Shaping a nanobody to the helical face of a DUF4442 protein

An exposed patch of small, greasy side chains poses a chemical problem: a binder must cover it closely enough to exclude water while accommodating the polar groups around it. Here the patch belongs to a DUF4442 domain-containing protein from a Deltaproteobacteria bacterium. It is largely helical, with positive charges along one edge. All structures and binding effects here are model predictions, so experiments might show something different.

The target sequence is: MSLAVIDQALRGVPYVASLGIRVEEARAGHVVLRIPYGKTVTNHAGAISTGAIFSVGEMAAAVVLATHPVLGKLVSLQKSARVKYFVPATKDVTAHASVTSEMVRGVEGGIGTGTAQVEVPVKVLDGHGTDVAELLCTFTFRAR

The starting nanobody is: EVQLVESGGGLVQAGGSLRLSCVASGITISFQIAAWYRQPPGNERDWVATIFQWGTGYADSVKGRFTVSRDNAKNTLYLQMNSLEPEDTATYYCWDFADDIWGQGTLVTVSS

Backbone model:
Amino acid sequence: MSLAVIDQALRGVPYVASLGIRVEEARAGHVVLRIPYGKTVTNHAGAISTGAIFSVGEMAAAVVLATHPVLGKLVSLQKSARVKYFVPATKDVTAHASVTSEMVRGVEGGIGTGTAQVEVPVKVLDGHGTDVAELLCTFTFRAR
Amino acid sequence: EVQLVESGGGLVQAGGSLRLSCVASGITISFQIAAWYRQPPGNERDWVATIFQWGTGYADSVKGRFTVSRDNAKNTLYLQMNSLEPEDTATYYCWDFADDIWGQGTLVTVSS
């Protein structure tokens, strides 16, 4: 997977660009997205806004599904998301998402019944590995 | 084996329009994250447009003139190119994020 191509394509999208989001890692079933700390994403108290954190977390969930050789070929729709915020982020943050074999089996098993969905966990960390937030994003799937 | 096949290129006069198509074959794909790139003669491959669930993006040189779209029922990605300029002359490639694959390209030549 060409990281430079993926990062260029995504940051050309105005919403992605407005948050300064960069693709740090991307391979089949694995993604890391970064928000650089800076004025455009920080609130009045100097922390990255929770809206920006939610956005990068939600985006990591969608992108990781798109990287997967099985799940990325299916039509998906985000149905819901839950988020917990643990600490203010006063440095760059990264959103980490991975696809497990259990998630894939769950989707494949449900496609035949018309009720396939998956929950995609996302961890948002700072540069020291501190848990800043976690998301659980729910997607539904159907065969194209 | 997923293959992407671009079509719709050709010779066109400046100010004209073309619609490029990119069709996935072998299996159905959703084009959840997809892009168009172009390679002008003797130059690097440049980003043109992206379609993504958080919106569409365009290179400054084509903004307002080009439109990316998709038709999932036809398994097809499109690039509508209007008000073409000689500087748009290039081989145009589609790219699908999910498989990280490129099409073979379609040549667009814009004459002045």
């Amino acid at each position: 997977m060409s990281l430079a191509v993926i990062d260029q394509a995504l940051r050309g999208v105005p919403y992605v660009a407005s948050l300064g989001i960069r693709v740090e890692e991307a391979r089949a079933g694995h993604v890391v997205l970064r928000i650089p700390y800076g004025k455009t994403v920080t609130n009045h108290a100097g922390a990255i806004s929770t809206g920006a954190i939610f956005s990068v977390g939600e985006m990591a969930a969608a992108v990781v599904l798109a990287t997967h050789p099985v799940l990325g070929k299916l039509v998906s729709l985000q149905k819901s998301a839950r988020v917990k915020y643990f600490v203010p982020a006063t440095k760059d943050v990264t959103a980490h998402a991975s696809v497990t074999s259990e998630m894939v089996r769950g989707v494949e098993g449900g496609i035949g019944t018309g009720t396939a969905q998956v929950e995609v966990p996302v961890k948002v960390l700072d540069g020291h590995g501190t848990d800043v937030a976690e998301l659980l994003c729910t997607f539904t799937f159907r065969a194209r | 084996e997923v293959q992407l096949v671009e079509s719709g290129g050709g010779l066109v006069q400046a100010g004209g329009s073309l619609r490029l198509s990119c069709v996935a074959s072998g299996i159905t794909i959703s084009f959840q994250i997809a892009a168009w790139y172009r390679q002008p003669p003797g130059n690097e491959r440049d980003w043109v447009a992206t379609i993504f669930q958080w919106g569409t993006g365009y290179a400054d040189s084509v903004k307002g003139r080009f439109t990316v779209s998709r038709d999932n029922a036809k398994n097809t990605l499109y690039l509508q190119m209007n008000s073409l300029e000689p500087e748009d002359t290039a081989t145009y490639y589609c790219w699908d994020f999910a498989d990280d694959i490129w099409g073979q390209g379609t040549l667009v030549t814009v004459s002045s």

Numbering runs sequentially along each chain, without an antibody numbering scheme. At the start, binder Phe52 and Trp54, in the loop CDR2, cover a hydrophobic area that includes target Leu10, Tyr15, Met59 and Val63. In CDR3, Trp95 and Phe97 meet target Ile6 and its neighbours, and Asp99 forms a salt bridge with target Lys73. CDR1 lies near target Lys73 and Arg144. Each round makes substitutions in the current lead, initially this starting design.

Round 1 makes Thr28Asp in CDR1 and Phe52Trp in CDR2. In simulations of the complex, this variant is predicted to bind less favorably than the current lead. Asp28 keeps threonine's contact with target Arg144 and adds Val75, but forms no salt bridge. The larger ring at 52 stays against target Leu10 and Val63 while losing Val13. Elsewhere, binder Ile33 leaves target Ala66 and binder Asn72 loses its backbone hydrogen bond to target Arg144, so the extra bulk may be displacing the binder.

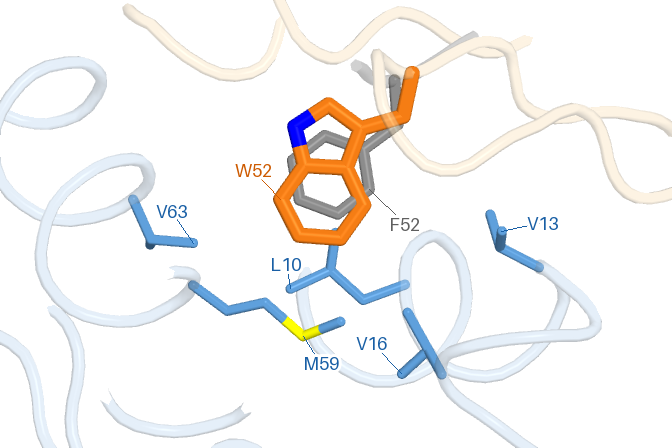
Phe52Trp beside target Leu10, Val13, Val16, Met59 and Val63, with the old side chain gray, the new one orange and target residues blue. These views use one predicted model apiece and draw its polar contacts as dashes; some don't hold up in repeat predictions, and the text doesn't count them.

Round 2 gives the binder Ser30Lys in CDR1 and Gly55Thr in CDR2, with which it is predicted to bind worse. Ser30 only grazes the target, whereas lysine reaches target Lys73 and Arg144, bringing like charges together. Thr55 presses on target Val13, but its binder neighbour Trp54 loses target Tyr15, Glu58 and Met59. Either repulsion or a disturbed CDR2 could be responsible.

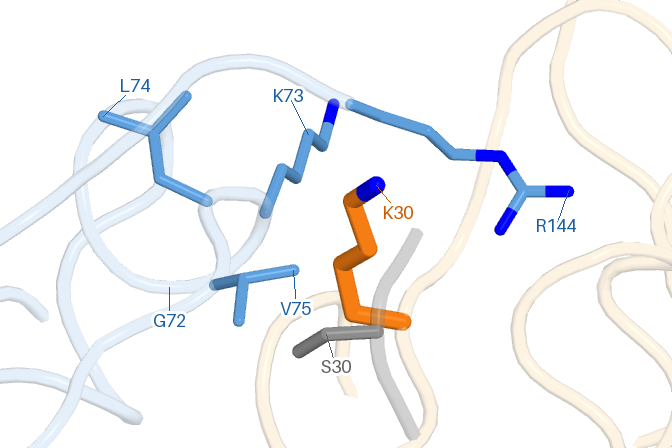
Ser30Lys near target Lys73, Leu74 and Arg144.

Round 3 tries Ala98Lys and Asp100Ser, both in CDR3. The predicted summary is a neutral change. Position 98 trades target Gly72 for Lys73, and Ser100 stays beside target Met1 but loses the aspartate's hydrogen bond to the Ser2 backbone. That bond may be worth little, since water competes for exposed polar groups. The starting design remains the current lead.

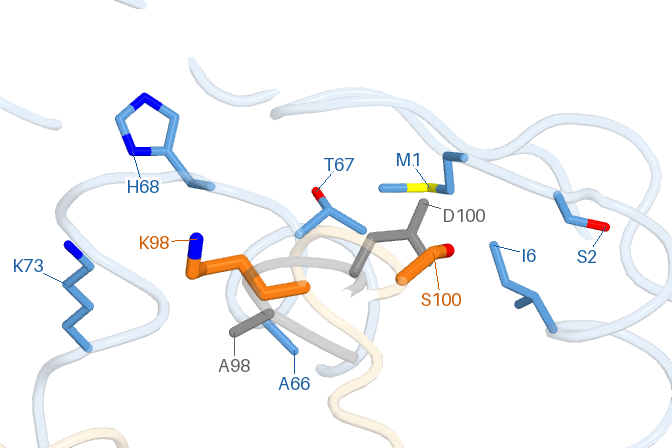
Ala98Lys and Asp100Ser with target Met1, Ser2 and Lys73.

Round 4 pairs Thr28Asp with Gly57Ser in CDR2. In simulations, the variant is predicted to bind far less favorably, and no reliable arrangement of the complex emerges. Binder Gly57 normally skims target Gly12, Val13 and Pro14, where even a serine may lack room. Asp28 still allowed a defined complex in round 1, which casts suspicion on position 57.

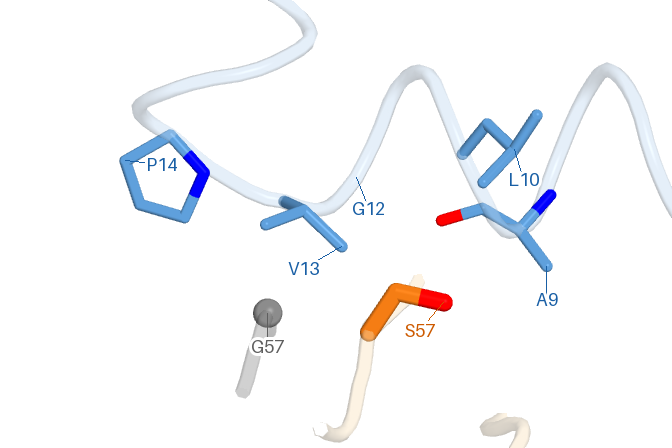
Gly57Ser beside target Gly12, Val13 and Pro14.

Round 5 introduces Ala35Trp in CDR1 and Trp95Val in CDR3, and the binder is expected to bind much worse. The model cannot place it with confidence. In the lead, Trp95 covers target Val5 and Ile6, while Ala35 just reaches target Ala9. Moving a large ring from one position to the other could leave both a cavity and a clash.

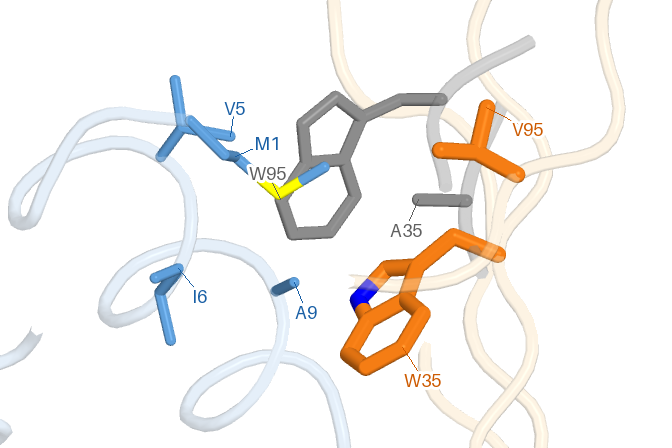
Ala35Trp and Trp95Val near target Val5, Ile6 and Ala9.

Round 6 makes Ile29Ser in CDR1 and Gln53Val in CDR2. The predicted summary is an improvement. Ile29 only brushes target Lys73 and Arg144, whereas Ser29 makes a backbone hydrogen bond to Arg144, perhaps because a smaller side chain lets the loop settle differently. Val53 gives up glutamine's faint contacts with target Ala62 and Gln78, so its contacts explain no gain. Both substitutions enter the current lead.

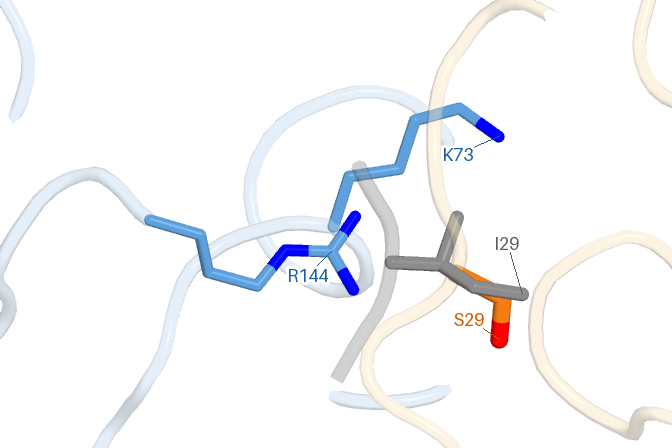
Ile29Ser with target Lys73 and Arg144.

Round 7 tests Thr50Leu and Tyr58Leu in CDR2. In simulations, this variant is expected to bind far less favorably, and it finds no dependable position on the target. Thr50 ordinarily touches target Ala9 and Val13 and hydrogen-bonds to the Ala9 backbone, which a leucine side chain cannot do. Tyr58 only skirts target Gly12, though it may help support its own loop. The two effects cannot be separated here.

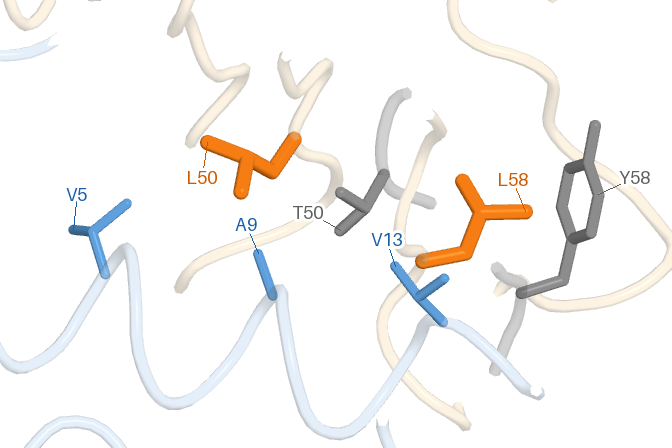
Thr50Leu and Tyr58Leu with target Val5, Ala9 and Val13.

Round 8 gives the binder Gly57Arg and Phe97Ile, with which it is predicted to bind much worse. The geometry of the complex is again uncertain. Arginine puts a long, charged chain where glycine lay close to the target, and isoleucine replaces a ring that spanned target Met1, Ile6, Val63, Ala66 and Thr67. Crowding at 57 would fit round 4, although lost coverage at 97 may contribute.

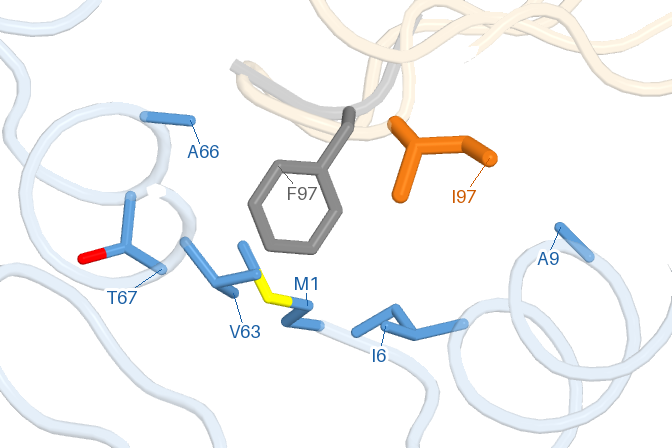
Phe97Ile, laid onto the earlier design's pose, among target Met1, Ile6, Val63, Ala66 and Thr67.

Round 9 combines Thr28Ser and Gly57Asn. The predicted summary is a large setback, with no trustworthy bound structure. Thr28 hydrogen-bonds to target Arg144 in the current lead, and serine retains a hydroxyl, making it the milder substitution. The likelier trouble is asparagine's bulk beside target Gly12, Val13 and Pro14.

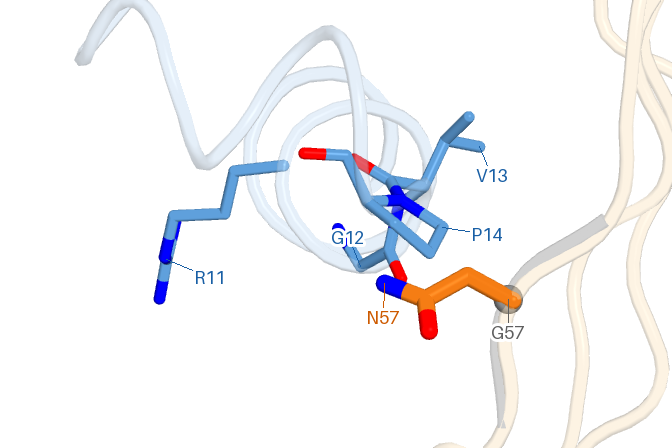
Gly57Asn, laid onto the earlier design's pose, beside target Gly12, Val13 and Pro14.

Round 10 makes Val53Arg and Phe97Leu. In simulations, the variant is predicted to bind more favorably than the current lead. Arg53 reaches lightly toward target Ala62, Gln78 and Phe139, where valine made no lasting contact. Leu97 keeps target Met1, Ile6, Ala66 and Thr67 but releases Val63, which binder Ile33 now touches. Binder Tyr37 loses a hydrogen bond to target Gln8. Longer reach at 53 and a rearranged hydrophobic fit may both help, and the pair is carried forward.

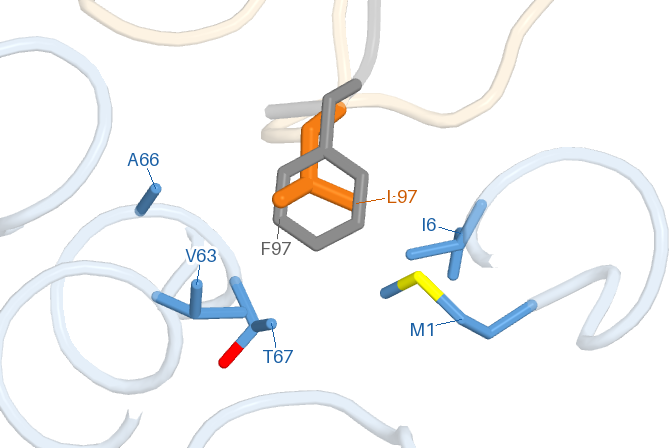
Phe97Leu among target Met1, Ile6, Val63, Ala66 and Thr67.

Round 11 introduces Thr56Tyr and Gly57Leu in CDR2, and the binder is expected to bind much worse. No convincing complex forms in the model. Both original residues sit lightly against target Val13 and Pro14, and both replacements are larger. Polar, charged and hydrophobic replacements of Gly57 have now shared this fate, always alongside another substitution. The position probably needs glycine's small size or backbone freedom.

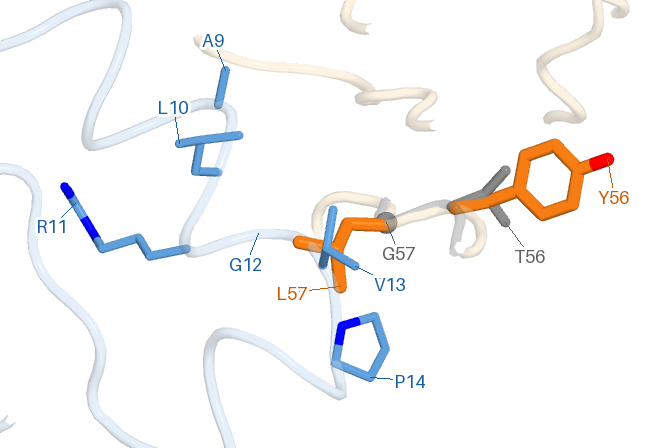
Thr56Tyr and Gly57Leu, laid onto the earlier design's pose, near target Gly12, Val13 and Pro14.

Round 12 tries Ser30Thr and Phe52Tyr. The predicted summary is a setback. Ser30 now hydrogen-bonds to the backbone of target Leu74, whereas threonine simply rests against Leu74 and Val75. Tyr52 loses target Val13, as tryptophan did, and brings a hydroxyl into hydrophobic surroundings. Burying that group without a partner could be costly.

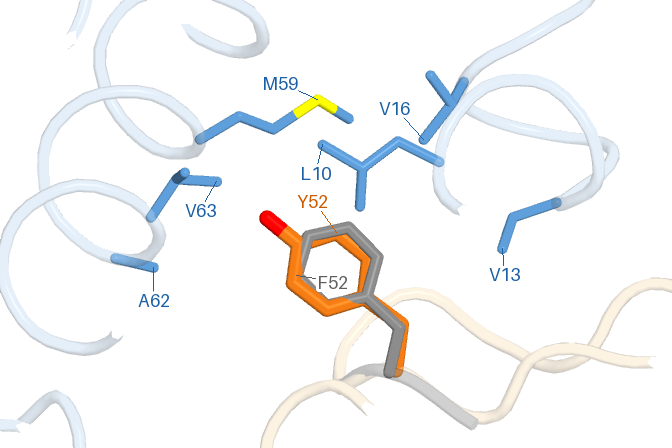
Phe52Tyr among target Leu10, Val13, Val16 and Val63.

Round 13 makes Ile27Phe and Ser30Val in CDR1. In simulations, this variant is predicted to bind about as favorably as the current lead, which is retained. Ile27 only grazes target Lys73, while Phe27 gains a backbone hydrogen bond to target Arg144. Val30 exchanges serine's bond to target Leu74 for contact with Lys73, and binder Asp100 loses its bond to target Ser2. The gains and losses appear to cancel.

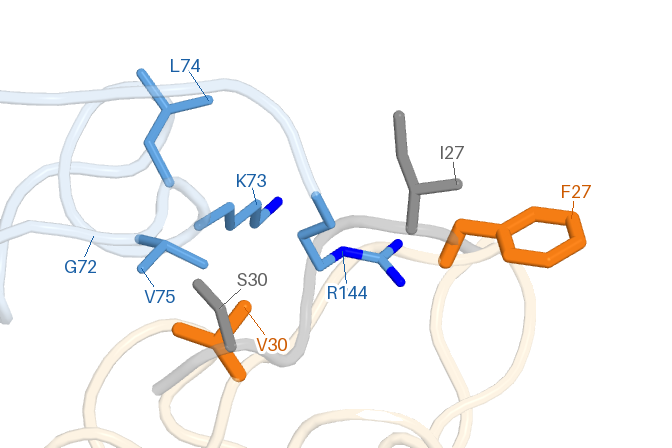
Ile27Phe and Ser30Val near target Lys73, Leu74 and Arg144.

Round 14 gives the binder Ser30Val and Ile33Thr in CDR1, with which it is predicted to bind much as before. Val30 again loses the bond to target Leu74, this time lying against Lys73 and Arg144. Thr33 largely withdraws from target Leu10, Val63 and Ala66, which isoleucine covered. New contacts, from binder Trp47 to target Ala9 and from binder Asn72 to target Arg144, may compensate. The lead is unchanged.

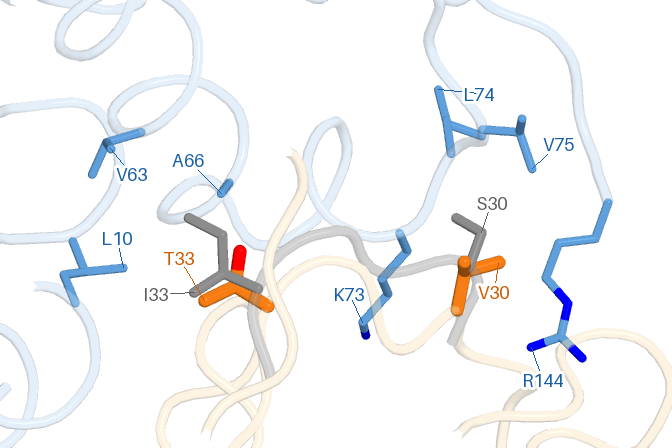
Ser30Val and Ile33Thr with target Leu10, Val63, Ala66, Lys73 and Arg144.

Round 15 pairs Thr28Trp with Leu97Tyr. The predicted summary is a large setback. Trp28 leans on target Arg144, where threonine only brushed Lys73. Tyr97 keeps target Ile6, Ala66 and Thr67 but loses Met1, and binder Asp100 loses its bond to target Ser2. These modest shifts do not explain so large a drop, though tyrosine's hydroxyl may suit this mostly nonpolar spot poorly.

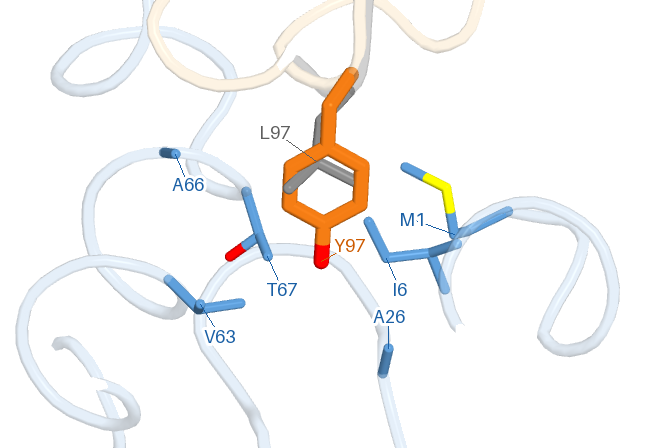
Leu97Tyr among target Met1, Ile6, Ala66 and Thr67.

Round 16 makes Ile33Phe and Ala98Pro. In simulations, the variant is expected to bind more favorably than the current lead. Phe33 keeps target Leu10 and Ala66 and trades Val63 for Ala9. Ala98 met only target Gly72, but proline nestles against Thr67, His68, Pro69, Gly72 and Lys73, and its ring may also stiffen CDR3. Binder Phe52 shifts from target Val13 and Val16 toward Ala62, so losing Val13 is not necessarily harmful. Fuller coverage is a plausible cause of the gain, and both substitutions join the current lead.

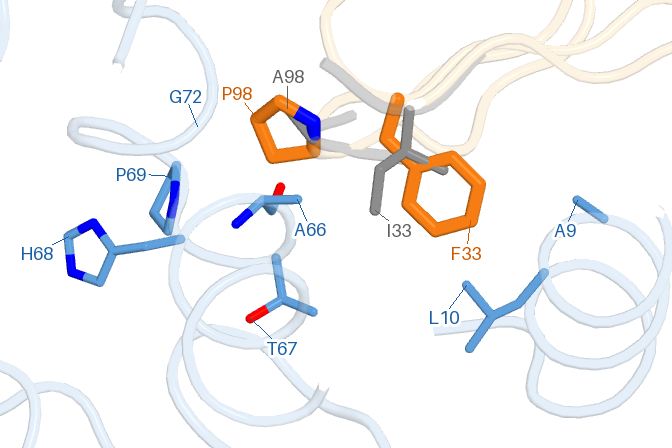
Ile33Phe and Ala98Pro with target Ala9, Leu10, Ala66, Thr67, His68, Pro69 and Gly72.

Round 17 introduces Thr28Asp and Thr50Leu, and the binder is expected to bind worse. Asp28 keeps a backbone hydrogen bond to target Lys73 and adds a salt bridge with Arg144. Leu50, however, gives up the bond to the target Ala9 backbone and moves from Val13 to Leu10. Binder Phe33, Phe52 and Trp54 lose target Ala9, Leu10 and Tyr15, respectively. Unlike in round 7, the complex stays defined, but disruption at its centre seems to outweigh a salt bridge at its rim.

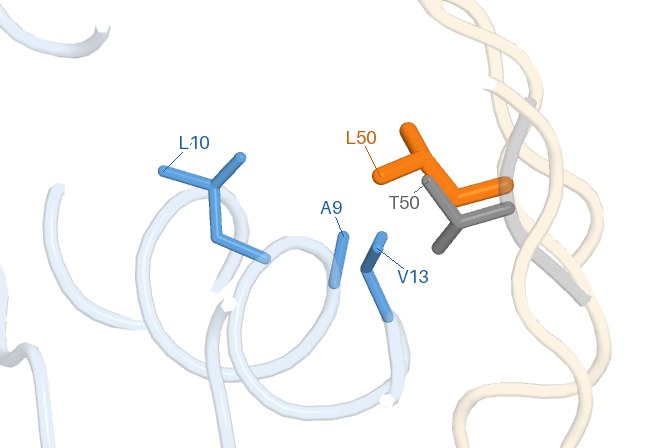
Thr50Leu beside target Ala9, Leu10 and Val13.

Round 18 tests Ser30Thr and Ala35Lys in CDR1. The predicted summary is a large setback, and the binder's placement becomes unreliable. In the lead, Ser30 hydrogen-bonds to the target Lys73 backbone and Ala35 lies just beside target Ala9. Thr30 allowed a defined complex in round 12, so lysine is the stronger suspect. Like tryptophan before it, it is probably too large for position 35.

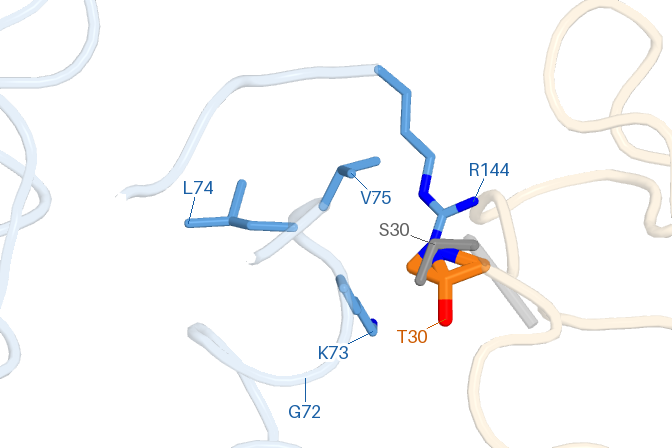
Ser30Thr near target Lys73, Leu74 and Arg144.

The best design overall comes from round 16 and is predicted to bind far better than the start, with a confidently modelled interface. It carries Ile29Ser, Ile33Phe, Gln53Arg (by way of valine), Phe97Leu and Ala98Pro.

Its sequence is: EVQLVESGGGLVQAGGSLRLSCVASGITSSFQFAAWYRQPPGNERDWVATIFRWGTGYADSVKGRFTVSRDNAKNTLYLQMNSLEPEDTATYYCWDLPDDIWGQGTLVTVSS

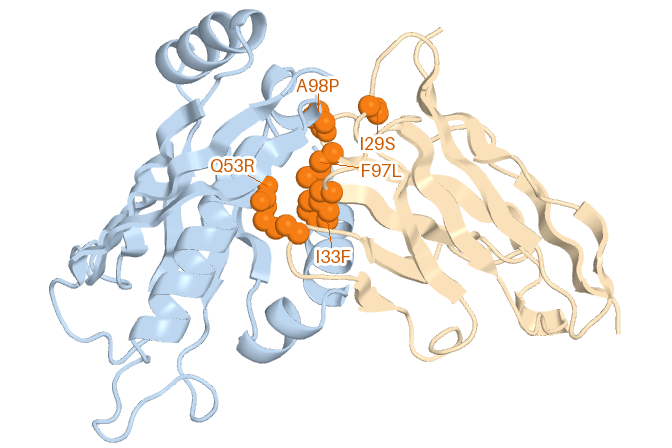
The final complex, with the target pale blue, the binder pale orange and side chains that differ from the start as orange spheres.

For this target, the predictions favor a closely fitted hydrophobic centre. Binder Phe33 and Phe52 cover target Leu10 and nearby alanines, and Trp54 lies against target Tyr15 and Met59. Binder Trp95 and Leu97 cover target Ile6, with framework Tyr37, Trp47 and Trp102 along the same helix. A compact proline at binder position 98 fits the target stretch from Thr67 to Lys73.

They also favor well-placed polar groups. Binder Tyr37 and Thr50 hydrogen-bond to the target backbone at Val5 and Ala9, and the long Arg53 ends up touching target Phe139 and bonding to Ser76. At the positive edge, binder Asp99 pairs with target Lys73, while small polar residues at 28 to 30 suit CDR1, although valine is tolerated at 30.

The predictions argue against enlarging binder Gly57 or Ala35, removing the hydroxyl at 50, placing tyrosine at 52 or 97 or tryptophan at 52, and putting lysine at 30, near target Arg144. Because the substitutions came in pairs, each preference is an inference, with the firmest support for keeping glycine at 57.